The target is a SnoaL-like domain-containing protein from Gammaproteobacteria, and the sequence shown may be just one domain of it.

Target sequence: MTAANEFEIRYRCERLIYRFLRVLEGEQAQTADLFTEDGQAFKHVGRESIREHFAGIEAVDDNVNVNLCSNLLIDVDDEDHAKATNYVTHYVAARESQDLTDPEGTRVGGELDTPRSITRWSWEFRHVDGEWLISKLQWPEPVLLRKDVIDDL

Our starting design is a 75-residue helical minibinder: SREELEREARRMLREVLRSVNFEELDEESQDDLREILFNYRKWGNPRLILILLDEYIEKIEEKYGPDYLERNRRR

The target's site combines nonpolar residues, such as L24, I57, V60, W121 and W139, with charged ones, such as K43, D62, R116 and D152. All structures and binding effects here, however plausible, are computed rather than measured. Each round changes the binder residues of the best design so far, which we call the reference.

## Round 1

Let's talk about R2N/L17A/Y40I/L48Y. Binder R2 hydrogen-bonds to target N63, L17 grazes target L153, Y40 contacts target R116, D152 and L153, and L48 rests on target I57 and V60. The set is predicted to hurt binding. No reliable pose emerges, so we cannot single out a cause, and the starting design remains the reference.

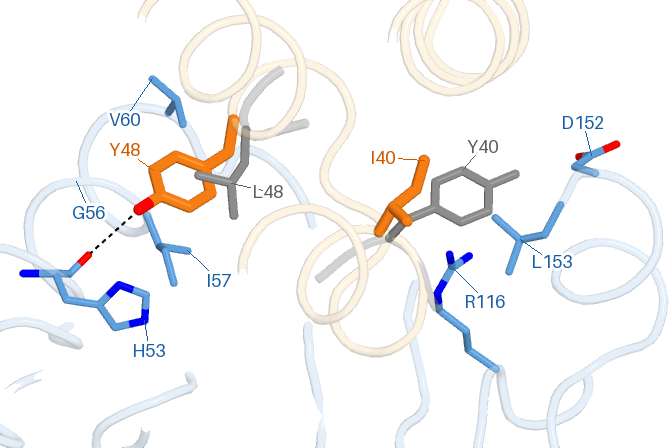
L48Y and Y40I near target I57, V60, R116 and D152, with old side chains gray, new ones orange and target residues blue. Dashes in these pictures mark polar contacts in a single prediction; only those that persist from model to model count as bonds in the text.

## Round 2

Next comes L13Y/D32S/E35N. Binder L13 touches target L153, D32 and E35 form salt bridges with target K43, and E35 also meets target W139. Relative to the reference, this is a poorer predicted binder, and we discard it. Its placement is uncertain, but neutral serine and asparagine cannot form those salt bridges, which may contribute.

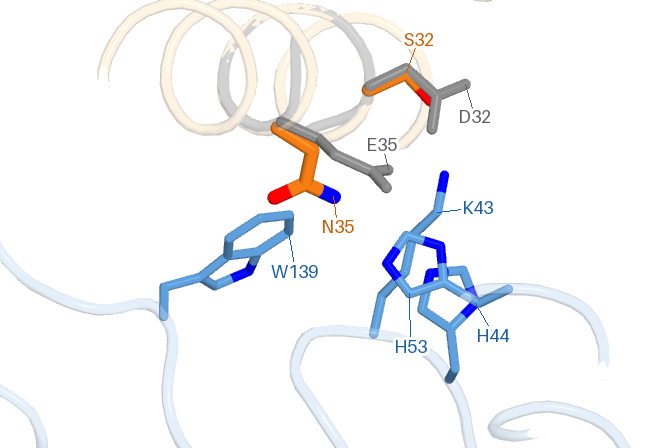
D32S and E35N near target K43 and W139, with the variant laid onto the earlier pose.

## Round 3

R2L/R10N/R14K replaces arginines on the first helix. Binder R2 contacts target N63 and A94, while R10 and R14 hold target D152 by its side chain and backbone, respectively. With these changes, predicted binding weakens, and the reference stays. The complex is not modelled convincingly; the arginines' reach and hydrogen bonding may be missed.

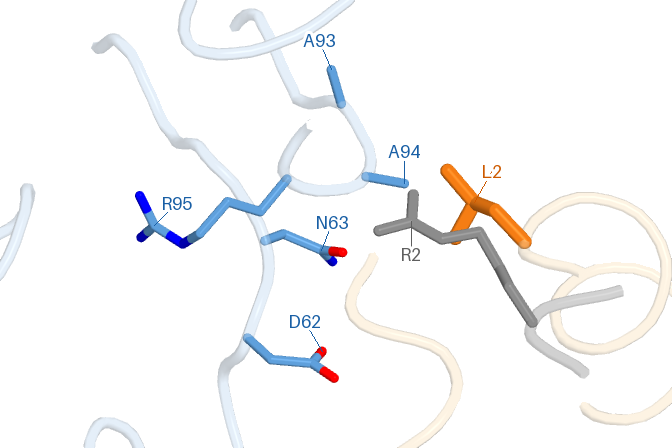
R2L near target D62, N63 and A94.

## Round 4

Consider Y40F/R41T/K42F, on the second helix. Binder Y40 hydrogen-bonds to target D152, R41 lies against target L145 and V149, and K42 hydrogen-bonds to target N67 and H90 while resting on target W121. If the binder undergoes these changes, its complex is predicted to form far more readily. This becomes the reference.

Binder F40 gives up the bond to target D152, and T41 keeps the arginine's contacts. Binder F42 sits against target H90 and W121, with backbone hydrogen bonds to target H90 and R116. A ring probably suits these aromatic neighbours better than a charge that is costly to bury, though the changes share the credit.

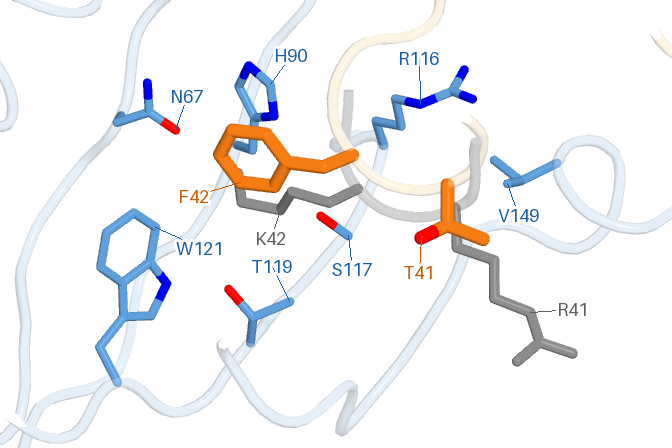
K42F and R41T near target H90, R116, W121 and V149.

## Round 5

Now take F42W/L48V. Binder F42 lies against target H90 and W121, and L48 against target V60. The pair is predicted to hurt binding badly and is dropped. There is no dependable pose to inspect. Both replacements are hydrophobic, so fit may be the problem: tryptophan could be too bulky, or valine too short.

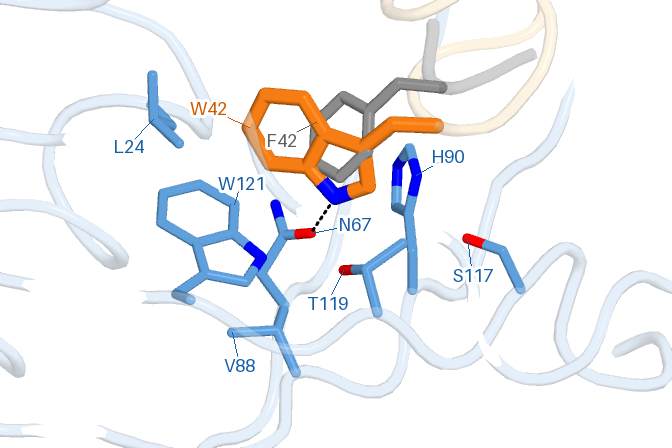
F42W near target L24, H90 and W121.

## Round 6

The changes are R2K/D32E/F40Y/G44A. Binder R2 contacts target D62, N63 and A94, D32 pairs with target K43, F40 touches target L153, and G44 bonds through its backbone to target N63. The variant is a poorer predicted binder than the reference, which stays.

Binder Y40 adds a hydrogen bond to target V149, and A44 reaches target V92 and R116. However, K2 keeps only target A94, and E32 loses its salt bridge. Conserving charge may not be enough when side-chain geometry changes.

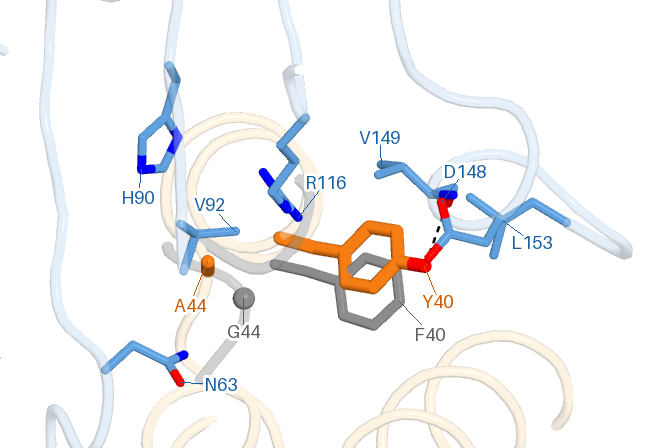
F40Y and G44A near target N63, V92, R116 and V149.

## Round 7

L52Y/R75E alters the third helix and the binder's last residue, neither at a position in steady contact with the target. With this pair, predicted binding improves, and we carry both forward. Binder Y52 only brushes target H53 and I57, and E75 makes no lasting contact, so the interface does little to explain the gain.

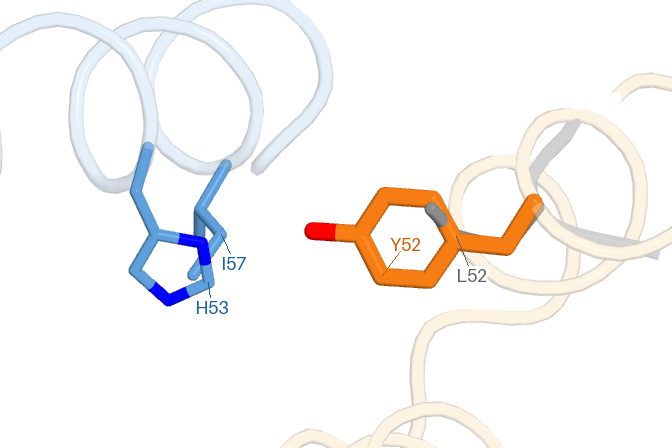
L52Y near target H53 and I57.

## Round 8

We turn to E35H/W43E. Binder E35 pairs with target K43 and contacts target H44, H53 and W139, while W43 lies against target L24, I57 and N65. With both replaced, the complex is expected to form far less readily, and the reference stands. No trustworthy pose results. Losing a salt bridge and putting a carboxylate among nonpolar residues are both plausible costs.

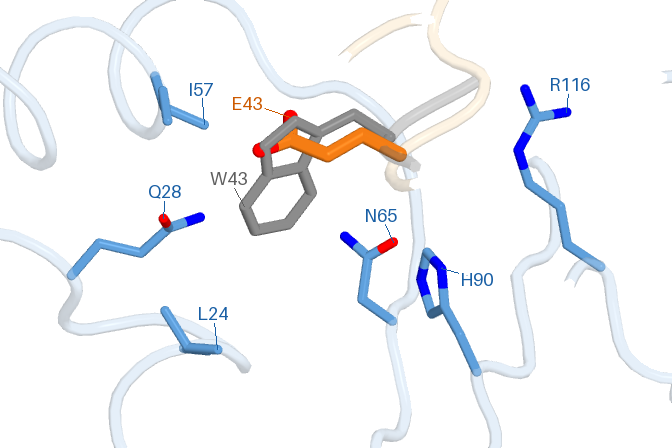
W43E near target L24, I57 and N65.

## Round 9

Let's look at M12I/F38Q/N39A/Y56F. Binder F38 rests on target W139 and P140, N39 skims target H53 and I57, and M12 and Y56 have no steady target partner. The set is predicted to help binding and becomes the reference.

Binder Q38 lies against target F42 and W139, so a ring seems dispensable here. The other new residues make no steady contact, but binder D31, R34 and E35 gain contacts with target K43, W139 and H53, respectively. The second helix may sit better, perhaps aided by helix-favoring alanine.

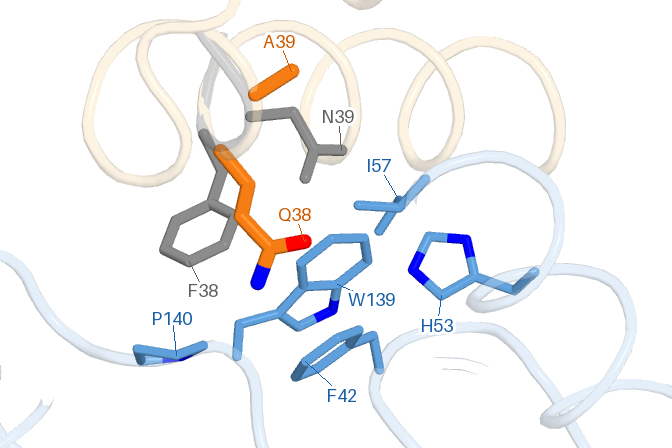
F38Q and N39A near target F42, H53, W139 and P140.

## Round 10

Next is R10M/T41S/F42Q/L48Y. Binder R10 bonds to the target backbone around V149, T41 touches target L145, F42 meets target L24, H90 and W121, and L48 covers target I57 and V60. Relative to the reference, this is a much poorer predicted binder, and we discard it. The pose is unresolved, but exchanging the ring at 42 for a polar amide is one likely cost.

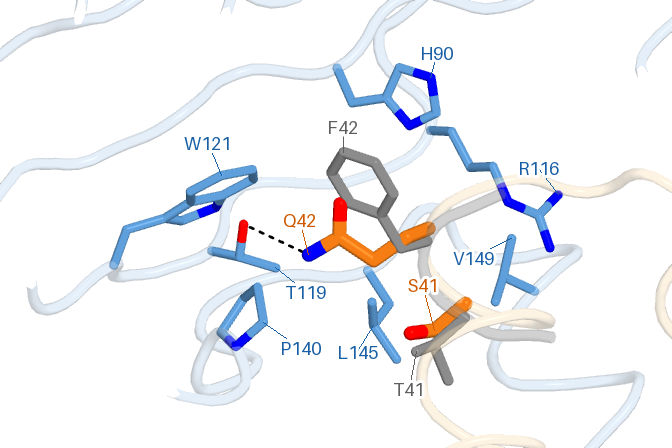
F42Q and T41S near target H90, W121 and L145.

## Round 11

In D31E/L48R, binder D31 starts against target K43, and L48 against target I57 and V60. With this pair, predicted binding weakens sharply, so neither change is kept. Binder E31 still touches target K43, while R48 keeps the leucine's partners and bonds to the backbone of target G56. That bond may not repay the cost of placing a charge on a nonpolar patch.

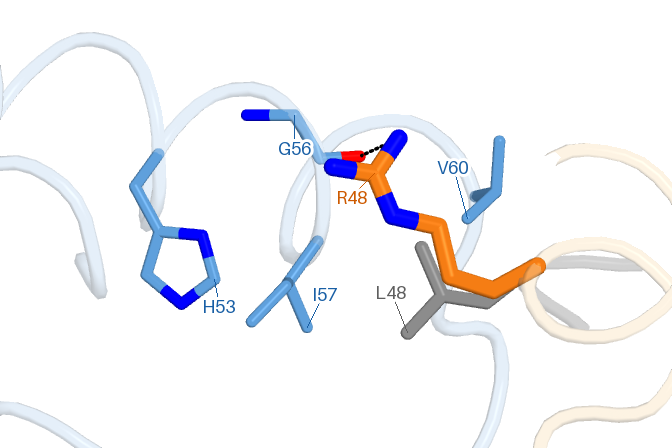
L48R near target G56, I57 and V60.

## Round 12

Consider L33F/N45A/E55K/L69F. Only binder N45 steadily touches the target, hydrogen-bonding to its V60 backbone and to its D62. After these changes, the complex is predicted to form more readily, and the variant becomes the reference.

Binder A45 rests on target D61, while the other new residues remain off the interface. Binder R10 trades its bonds to the target backbone for a salt bridge with target D152, and R14 pairs with D152 too. This charge pairing may explain the gain, but we cannot trace it to one change.

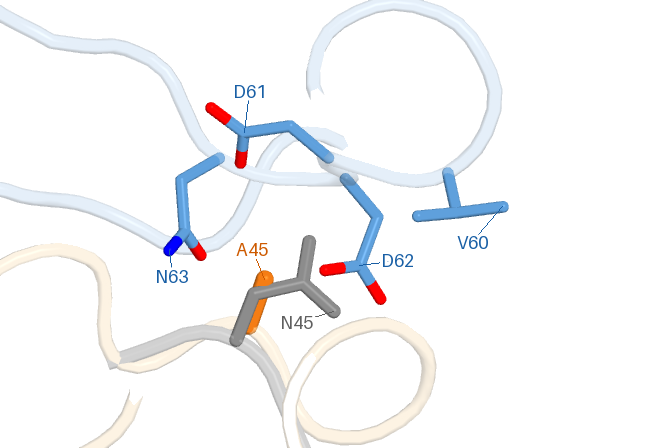
N45A near target V60, D61 and D62.

## Round 13

Let's talk about R10Y/W43E. Binder R10 pairs with target D152, and W43 spans target L24, Q28 and I57. The pair is predicted to hurt binding and is set aside.

Binder Y10 touches target D152, but the salt bridges from both 10 and 14 disappear. Binder E43 keeps target I57 and its backbone bond to target N63, yet loses target L24 and Q28. Glutamate probably cannot cover the surface that tryptophan does.

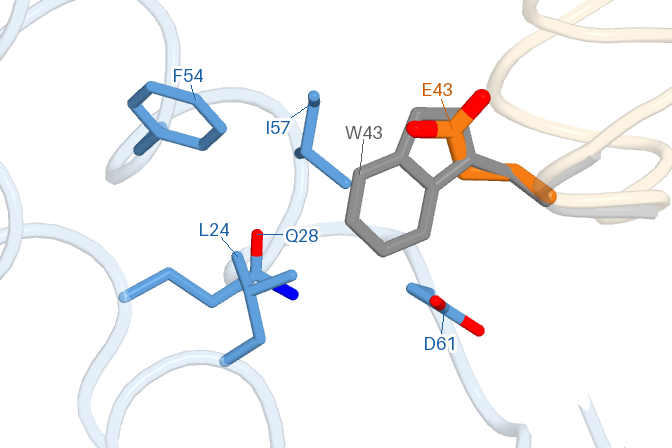
W43E near target L24, Q28 and I57.

## Round 14

Now take F40Y/W43Y/L48R/I51E. Binder F40 touches target V149, D152 and L153, W43 spans target L24, Q28 and I57, and L48 and I51 both meet target V60. The result is a far poorer predicted binder than the reference, which stays.

Binder Y40 bonds to target D152 but leaves L153, and Y43 loses target L24 and Q28. Binder R48 keeps the leucine's contacts, while E51 scarcely reaches target V60. Every change adds polarity, which probably erodes the hydrophobic fit.

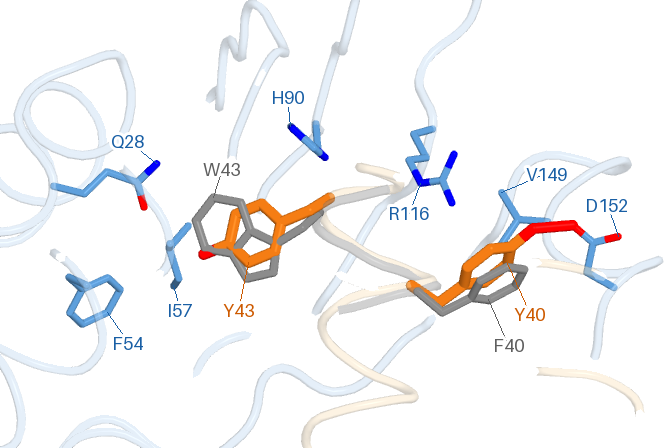
W43Y and F40Y near target Q28, I57, V149 and D152.

## Round 15

The changes are D31E/T41R. Binder D31 touches target K43 and W139, and T41 touches target L145 and V149. With them, predicted binding weakens greatly, and we keep the reference.

Binder E31 hydrogen-bonds to target W139 but leaves K43. The restored R41 meets target P142, L145 and L153 but not V149. Compact threonine may suit this nonpolar spot better, although D31E also accompanied the large loss in round 11.

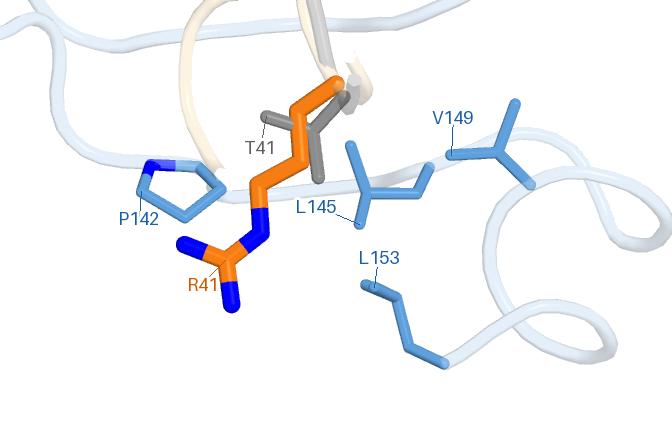
T41R near target P142, L145, V149 and L153.

## Round 16

A45M/P46S/Y52E alters the third helix and the loop before it. Binder A45 rests on target D61, P46 grazes target D62, and Y52 grazes target H53 and I57. If the binder undergoes these changes, its complex is expected to form far less readily, so they are dropped.

Binder M45 now touches target D152, S46 and E52 lack steady partners, and W43 loses its backbone bond to target N63. The switch of partner suggests a shifted pose, perhaps from added bulk or the loss of proline's rigidity.

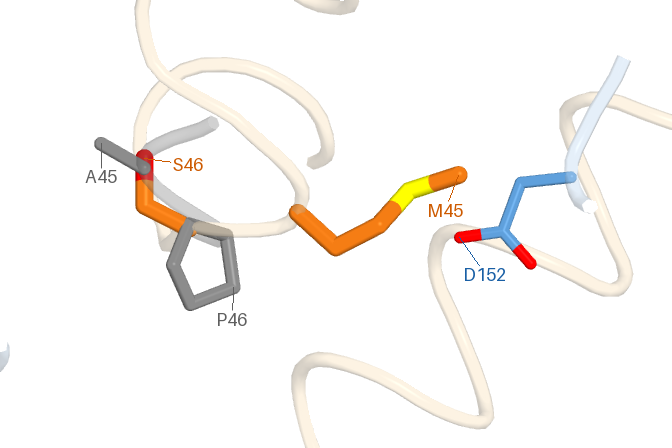
A45M and P46S near target D152, with the old binder laid onto the new pose.

## Round 17

Let's look at D31Q/E35L/P46A. Binder D31 and E35 both touch target K43 and W139, with E35 forming a salt bridge to K43 and a hydrogen bond to target H44. Binder P46 brushes target D62. The set is predicted to hurt binding and is not kept.

Binder Q31 gains a hydrogen bond to target W139, and A46 makes no steady contact. Binder L35 keeps the packing but neither polar bond. Removing acids beside the target's lysine is a likely cost.

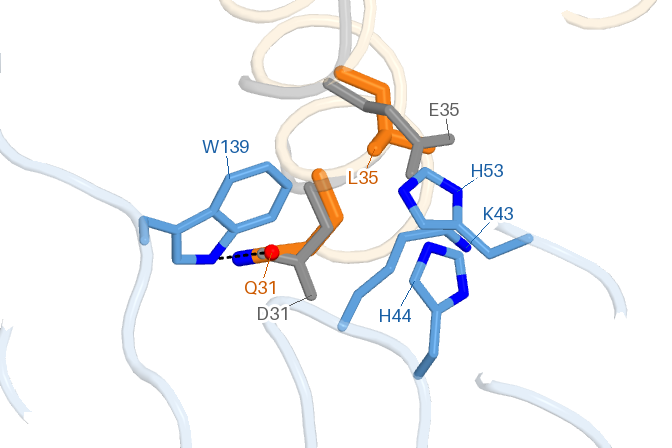
E35L and D31Q near target K43, H44 and W139.

## What the target wants

The best design comes from round 12 and is predicted to bind far better than the start, with a confidently modelled interface. It carries Y40F/R41T/K42F, L52Y/R75E, M12I/F38Q/N39A/Y56F and L33F/N45A/E55K/L69F.

Final sequence: SREELEREARRILREVLRSVNFEELDEESQDDFREILQAFTFWGAPRLILIYLDKFIEKIEEKYGPDYFERNRRE

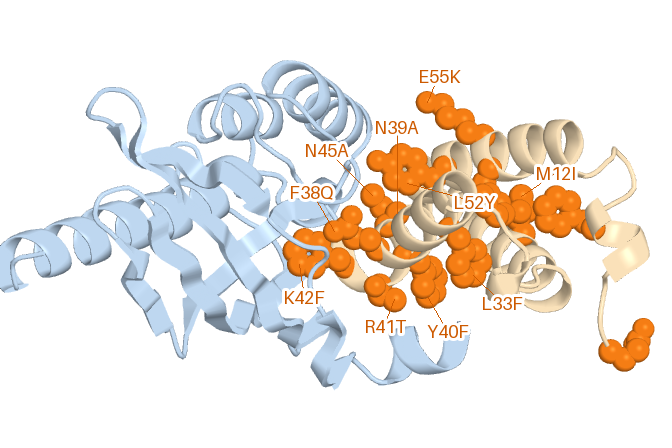
The final complex, with the target pale blue, the binder pale orange and side chains that differ from the start as orange spheres.

Because changes always came in groups, preferences at individual positions are inferences. The predictions favor a largely nonpolar centre at binder positions 40 to 43, secured by backbone hydrogen bonds to target R116, H90 and N63. They favor phenylalanine at 40 against target V149 and L153, threonine at 41 against target L145 and V149, phenylalanine at 42 against target H90 and W121, and tryptophan at 43 against target L24 and I57. Nearby, binder L48 and I51 cover target V60, and a small residue suits position 45.

Around this centre, the predictions favor complementary charges: binder D32 and E35 for target K43, R10 and R14 for target D152, and R2 for target D62. They argue against charges on the nonpolar patches, against removing those salt bridges, and against assuming that a similar side chain will fit as well.